An antibody Fv against TusB

The starting design was an antibody Fv modelled against protein TusB from Buchnera aphidicola subsp. Baizongia pistaciae, with all six CDR loops touching the target.

Target sequence: MLHILMRSPFETNMVLLMNMLESVDDILMLQNSVVLALKNNVFLNKILSYSVSMYALKQDLCARGILDNISPNVNVIGYNRFVDLTVKHKQQMSW

Starting design: VH: QVQLVQSGAEVKKPGASVKVSCKASGYSFTLSATHWVRQAPGQGLEWMGRIALQNGATKYAPRLQDRVTMTRDTSTSTVYMELSSLRSEDTAVYYCARKANILGYKYYYWGQGTTVTVSS VL: DVVMTQSPLSLPVTLGQPASISCKSSQSFQFGNGYYYVNWFQQRPGQSPRRLIYEGRPDGSGVPDRFSGSGSGTDFTLKISRVEAEDVGVYYCMQQVQSPYTFGQGTRLEIK

Predicted complex (target, then binder):
């Protein structure tokens, strides 16, 4: 399943998200959710410990001025990889 | 390079418990999950569960959930699997396996295995 | 639970010849772009398993290019283009789409 996050982690049920994760799932961060990608974010390391891949859209990082502070464990992607992720997963969930 | 070193072989009686350790060396211990898989003599592989190492969150195979407990100790980089109420069919080699996403790389490492024999 | 069914269970092969192992799931996995979310593991005699195939491709941990995975829906295949003596062992498919995660029964590859 692809989990698409758009809201701040403080406006999102992060506990429910983590409980739903399966080993093949991917997490895509768009809009305000890209703050999860910051190096010292408390939710980031918890989600990474489920061994899922995390992706953040470069445009949303740039728009918020945080690109230089992103964890090396987050995949920064453009629109081509965004489209690939949405095609990879037939099942998707927005948060 | 990540290595997983497991505790030594154990012989137990029916009804006892066993606690197998799996010590990780190398890169970041808590940014991954550890899976436990067992293999009875001459049989295939059975997934037992996994533990997310940052927060300790577990998911167990329903068949074992009443008897299995997985924990970690971040200070020693060690994961534990405890199986209680042992039966003869629990005789197996127990493996820890680490599935990690580190710097965009998806790694899968296995321990050397721990033989647990439940005497009949 | 998702059941993974392998065939054949025993596979004698002549050195240098191709080999093919089938794995069928009890449920269709809903993935696009030809992605294969069935992992393949090799267990050599007396050793721990190792991952051979991740997302249809040889694992980057030194797995030779002669190994490949393919399939979709419920039908998945591991192929070895040219069997070598070091390939002797048991091969397992595994699904990690839905817990409990499950393995096939194993296929024992032997040299004739």

Numbering is sequential along each chain; binder residues are marked VH or VL, and unmarked residues belong to TusB. VH covered the helix end and loop from Asn45 to Ser53, VL held Lys88 and Lys90, and the chains met over Glu22 to Val24. Every structure and outcome here was computed, with nothing measured in a laboratory.

Step 1. VH Ala33Phe/Gln54His changed an alanine lying against Ser49 to Ser51 and a glutamine resting on Asn45 and Lys46. The variant was predicted to be a far weaker binder than the start, which remained the working design. It could not be placed reliably; phenylalanine may have crowded the backbone contact, but neither substitution was tested alone.

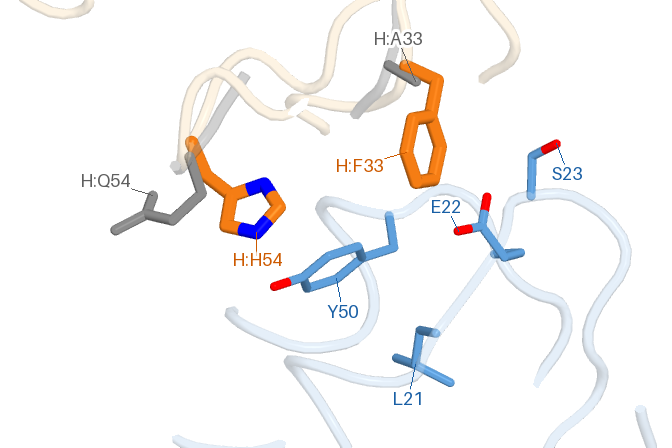
VH Ala33Phe/Gln54His near Glu22, Ser23 and Tyr50, with the old binder overlaid on the new pose, old side chains gray, new ones orange and target residues blue. Each close-up shows one of several predicted models, with close polar atoms joined by dashes; the text counts only contacts that most of the models share.

Step 2. VL Gly32Met replaced a glycine whose backbone hydrogen-bonded to that of Lys88. With it in place, predicted binding fell. Methionine touched Val87, but the backbone bond disappeared, suggesting that the loop needed glycine's flexibility to approach closely.

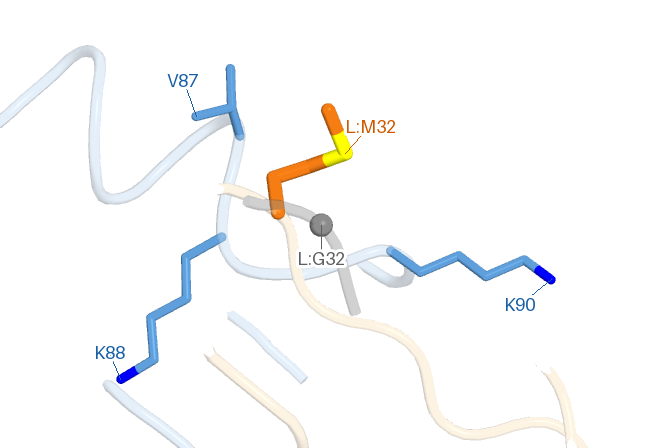
VL Gly32Met beside Val87, Lys88 and Lys90.

Step 3. VH Leu31Gln/Ala52Val altered a leucine against Asn45 and Leu48 and an alanine against Ser49 and Tyr50. The complex was predicted to form far less readily. No dependable pose emerged, leaving the loss of nonpolar packing as only one possible cause.

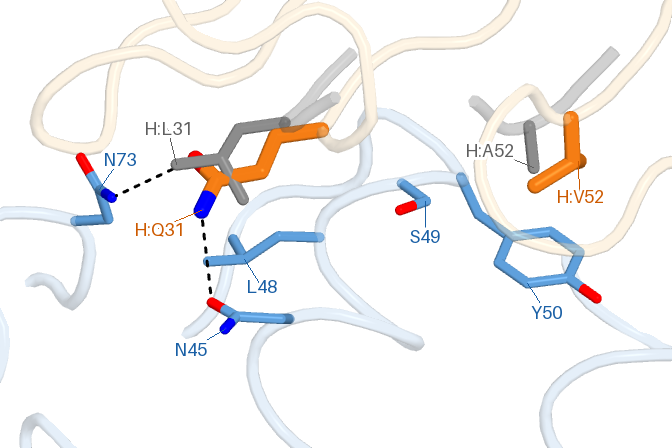
VH Leu31Gln/Ala52Val with Asn45, Leu48, Ser49 and Tyr50.

Step 4. VH Ala33Ser/Lys99His came with VL Gln96Leu. The alanine had contacted Ser49 to Ser51, the lysine Ser23 and Ser51, and the glutamine Ser23. The result was a predicted gain, and this became the working design. VH Ser33 hydrogen-bonded to Ser51, VH His99 lay against Ser23 and Ser51, and VL Leu96 added a backbone bond to Val24. A small hydroxyl and a compact ring plausibly suited this serine-rich patch, though the three substitutions shared the credit.

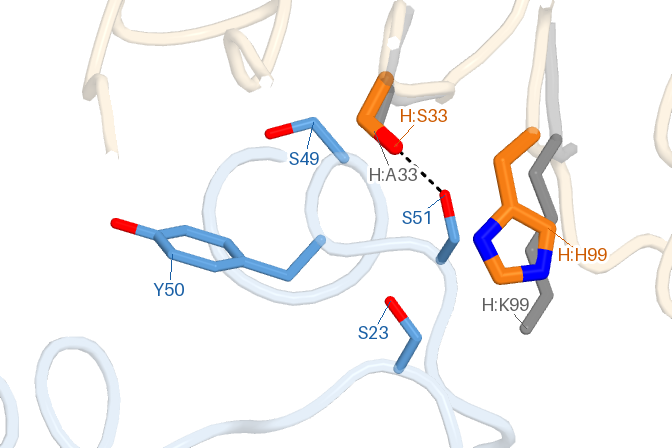
VH Ala33Ser/Lys99His with Ser23, Ser49, Tyr50 and Ser51.

Step 5. VH Ala52Leu/Leu53Ser, at positions touching Ser49 and Tyr50 or just grazing Ser49, accompanied VL Leu96His, beside Ser23 and Val24. They produced much weaker predicted binding. The pose was uncertain, so crowding by the larger VH Leu52 remained a conjecture.

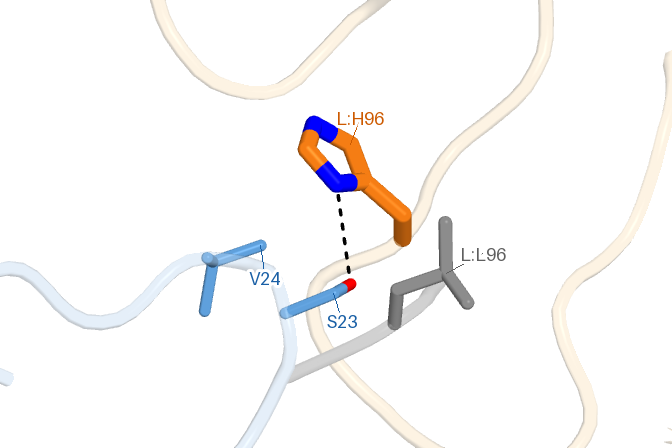
VL Leu96His beside Ser23 and Val24.

Step 6. VH Ser33Asn/Gln54Leu changed contacts with Ser49, Ser51, Asn45 and Lys46, while VL Gln30Lys changed a residue skimming Lys88 and Lys90. Modelled engagement was probably reduced, and the working design stood. VH Asn33 added hydrogen bonds and VL Lys30 reached Lys90 and Gln91, so the contacts did not explain the apparent loss.

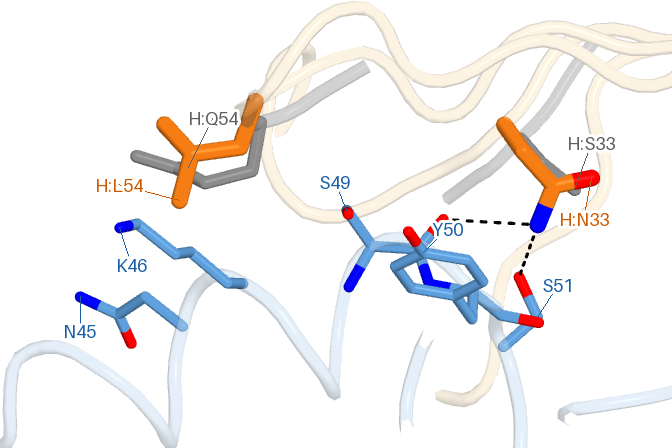
VH Ser33Asn/Gln54Leu with Asn45, Lys46 and Ser49 to Ser51.

Step 7. VH Gln54Phe/Asn55Glu replaced the glutamine on Asn45 and Lys46 and an asparagine that touched Lys46 and hydrogen-bonded to Tyr50. The variant was predicted to be the stronger binder and was carried forward. Phenylalanine extended the packing to Val42, and glutamate lay against Lys46. Broader nonpolar contact, complementary charge or both may have outweighed the lost Tyr50 bond.

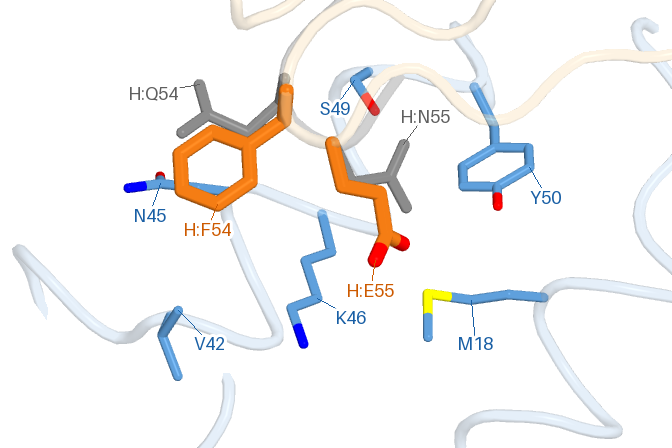
VH Gln54Phe/Asn55Glu with Val42, Asn45, Lys46 and Tyr50.

Step 8. VH Arg50Leu/Gly104Thr was combined with VL Gln98Lys. The arginine had rested on Tyr50, while the glycine only brushed Ser53, Tyr55 and Asn75, and the glutamine Glu22. The prediction was a slight loss relative to the working design. Threonine settled against Tyr55, but the shorter leucine made no lasting contact, perhaps costing more than was gained.

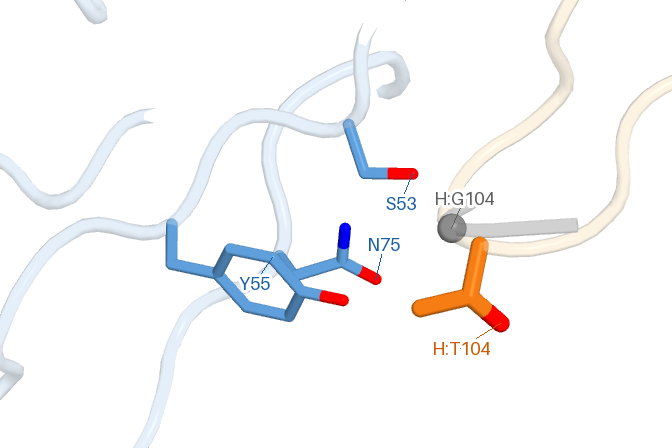
VH Gly104Thr near Ser53, Tyr55 and Asn75.

Step 9. VL Phe31Tyr/Tyr37Phe added a hydroxyl to a ring touching Val24 and His89 and removed one from a ring touching Lys88. This left predicted binding essentially unaltered, and the pair was not kept. VL Phe37 took up the Val24 and His89 contacts that VL Tyr31 gave up, possibly an even trade.

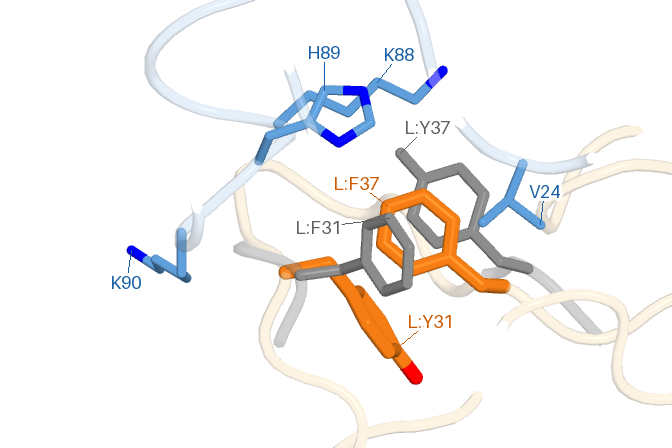
VL Phe31Tyr/Tyr37Phe with Val24 and Lys88 to Lys90.

Step 10. VH Lys106Tyr replaced a lysine that bonded to the backbone of Ser23 to Asp25 and paired with Asp26; VL Tyr35Glu replaced a ring on Val87 and Lys88. Predicted engagement was reduced. The new tyrosine contacted Ser51 to Ser53, and the glutamate kept only Lys88. Losing either the salt bridge or the aromatic packing could have been responsible.

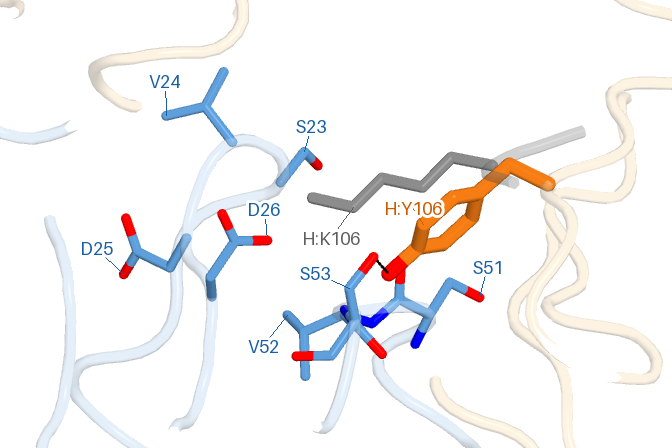
VH Lys106Tyr with Ser23 to Asp26 and Ser51 to Ser53.

Step 11. VL Tyr35Asn alone replaced the ring on Val87 and Lys88. This variant was predicted to be the weaker binder. Asparagine held no consistent contact, probably because it was too short and polar to cover the valine and the lysine's hydrocarbon stem.

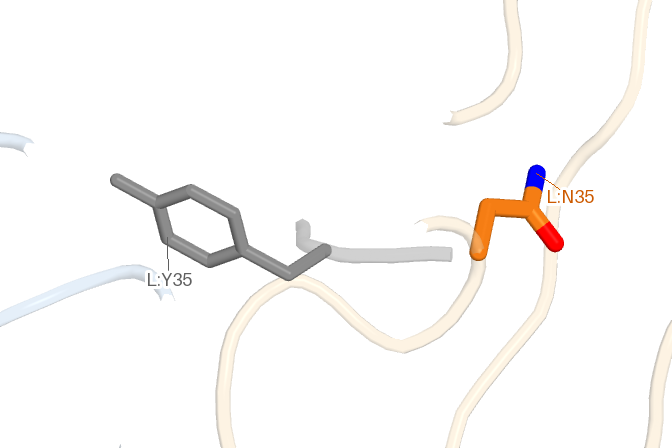
VL Tyr35Asn, with the old binder overlaid on the new pose and no target residue near enough to draw.

Step 12. VH Leu31Thr/Asn101Tyr changed a leucine on Asn45 and an asparagine that lay along Ser51 to Ser53, hydrogen-bonding to the latter. With both in place, predicted binding fell. Threonine touched Asn45 and Leu48, while tyrosine bonded to Asn75 instead of Ser53. VH His99 lost its packing on Ser23 and Ser51, hinting that CDR-H3 had shifted.

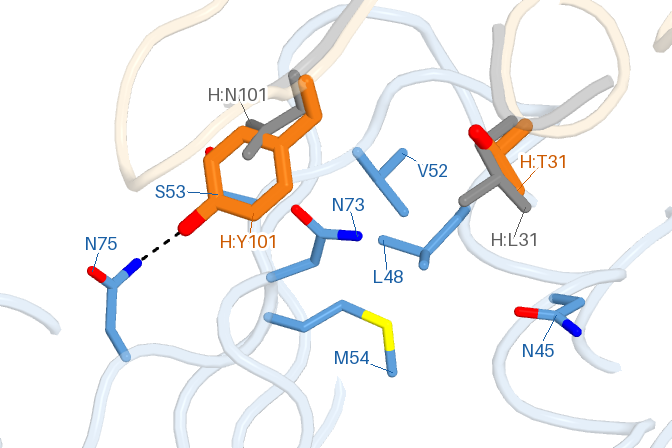
VH Leu31Thr/Asn101Tyr with Asn45, Leu48, Ser53 and Asn75.

Step 13. VL Phe31Gln replaced the ring touching Val24 and His89. The complex was predicted to form slightly more readily, and the substitution joined the working design. Glutamine only grazed Lys88 and Lys90, and no contact was gained elsewhere, leaving the small improvement unexplained.

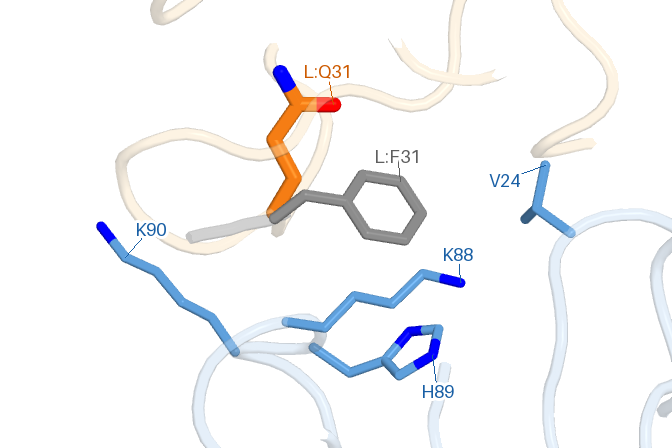
VL Phe31Gln near Val24 and Lys88 to Lys90.

Step 14. VH Leu103Tyr, at a residue skirting Pro72 and Asn75, was paired with VL Tyr35Asn, at the ring on Val87 and Lys88. The result was a predicted loss. VH Tyr103 reached Pro72 and Asn73, but VL Asn35 again lost its hold, the likelier cause given step 11.

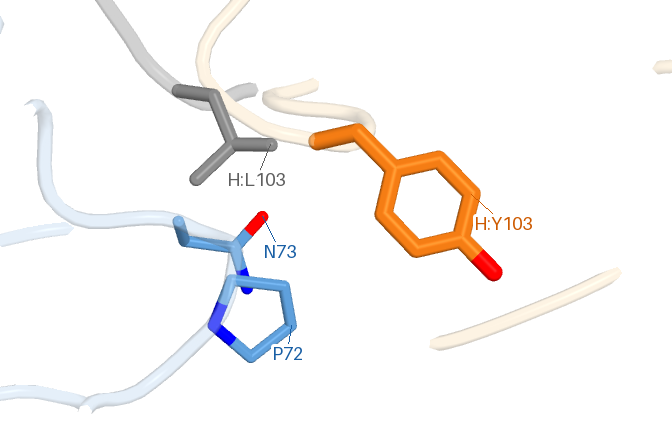
VH Leu103Tyr near Pro72 and Asn73, with the old binder overlaid on the new pose.

Step 15. VH His99Leu/Ala100Leu changed a histidine on Ser23 and Ser51 and an alanine just reaching Ser51; VL Glu55Asp shortened the salt-bridge partner of Lys88. They produced about the same predicted binding and were not kept. VH Leu99 retained Ser51, while the other two made no lasting contact. Why the lost salt bridge had so little apparent cost was unclear.

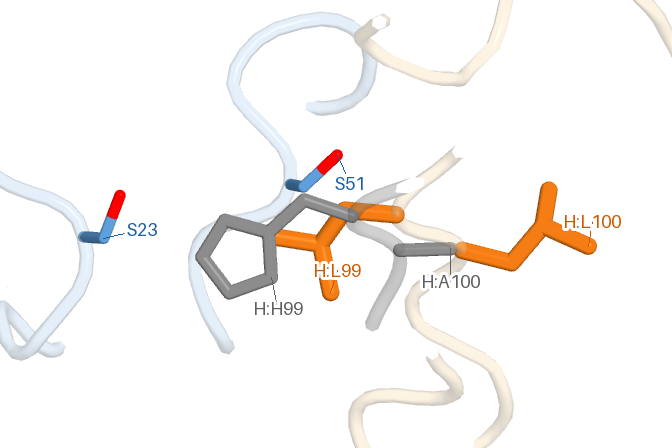
VH His99Leu/Ala100Leu beside Ser23 and Ser51.

Step 16. VH Glu55Asp shortened the salt-bridge partner of Lys46, and VL Tyr35Asp replaced the ring on Val87 and Lys88. Modelled engagement was greatly reduced. VH Asp55 kept the bridge and bonded to Tyr50, whereas VL Asp35 lost contact, making the missing ring the more plausible cause.

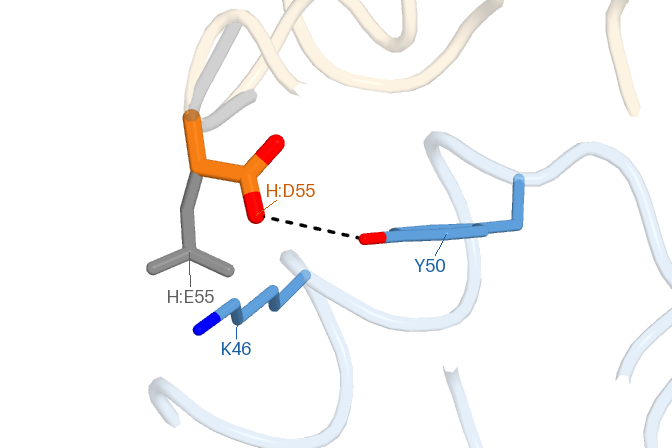
VH Glu55Asp with Lys46 and Tyr50.

Step 17. VH Ala52Val/Ala100Leu enlarged one alanine against Ser49 and Tyr50 and another grazing Ser51. Predicted binding stayed about level, and the working design stood. Both residues kept their contacts. Valine's tolerance here pointed toward VH Leu31Gln as the trouble in step 3, although the surrounding sequence had since changed.

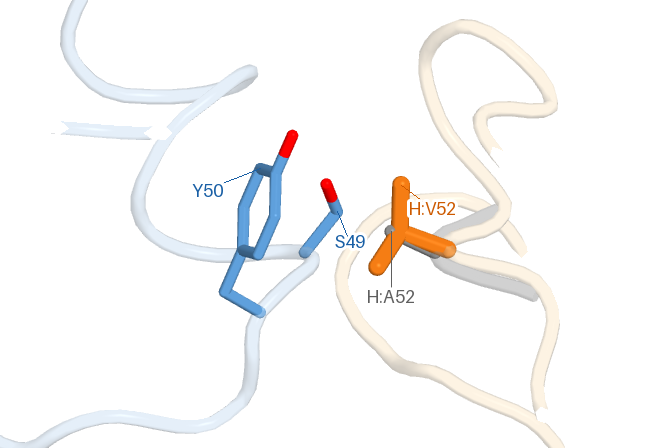
VH Ala52Val beside Ser49 and Tyr50.

The best design was that of step 13, carrying VH Ala33Ser/Gln54Phe/Asn55Glu/Lys99His and VL Phe31Gln/Gln96Leu. It was predicted to bind far better than the start, with a confidently modelled interface.

Final design: VH: QVQLVQSGAEVKKPGASVKVSCKASGYSFTLSSTHWVRQAPGQGLEWMGRIALFEGATKYAPRLQDRVTMTRDTSTSTVYMELSSLRSEDTAVYYCARHANILGYKYYYWGQGTTVTVSS VL: DVVMTQSPLSLPVTLGQPASISCKSSQSFQQGNGYYYVNWFQQRPGQSPRRLIYEGRPDGSGVPDRFSGSGSGTDFTLKISRVEAEDVGVYYCMQLVQSPYTFGQGTRLEIK

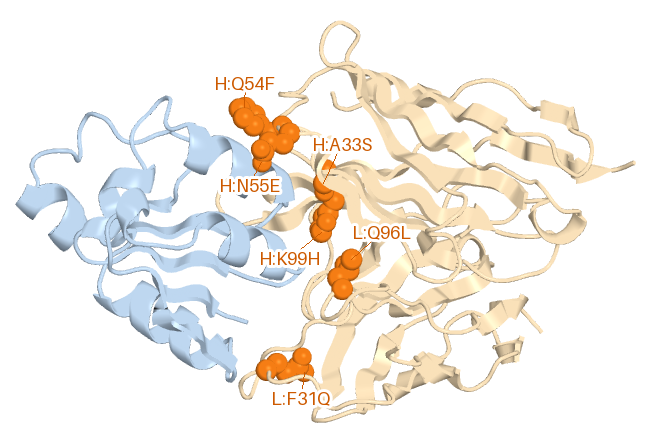
The final complex, with TusB pale blue, the binder pale orange and side chains that differ from the start as orange spheres.

Along Asn45 to Ser51, the predictions favored a small hydrogen-bonding residue at VH 33, leucine at VH 31, alanine or valine at VH 52, and an aromatic followed by an acid at VH 54 and 55, facing Lys46. Over Ser23 to Asp26, they favored VH His99 with VL Leu96, and a long, positive side chain at VH 106. Most of these preferences rested on grouped substitutions. The clearest single-position evidence lay around Lys88, where the predictions favored glycine at VL 32 for backbone pairing, tyrosine at VL 35 for packing and, slightly, glutamine over phenylalanine at VL 31. They argued against short polar or acidic residues at VL 35 and, less certainly, against bulk at VH 33, 52 and 101.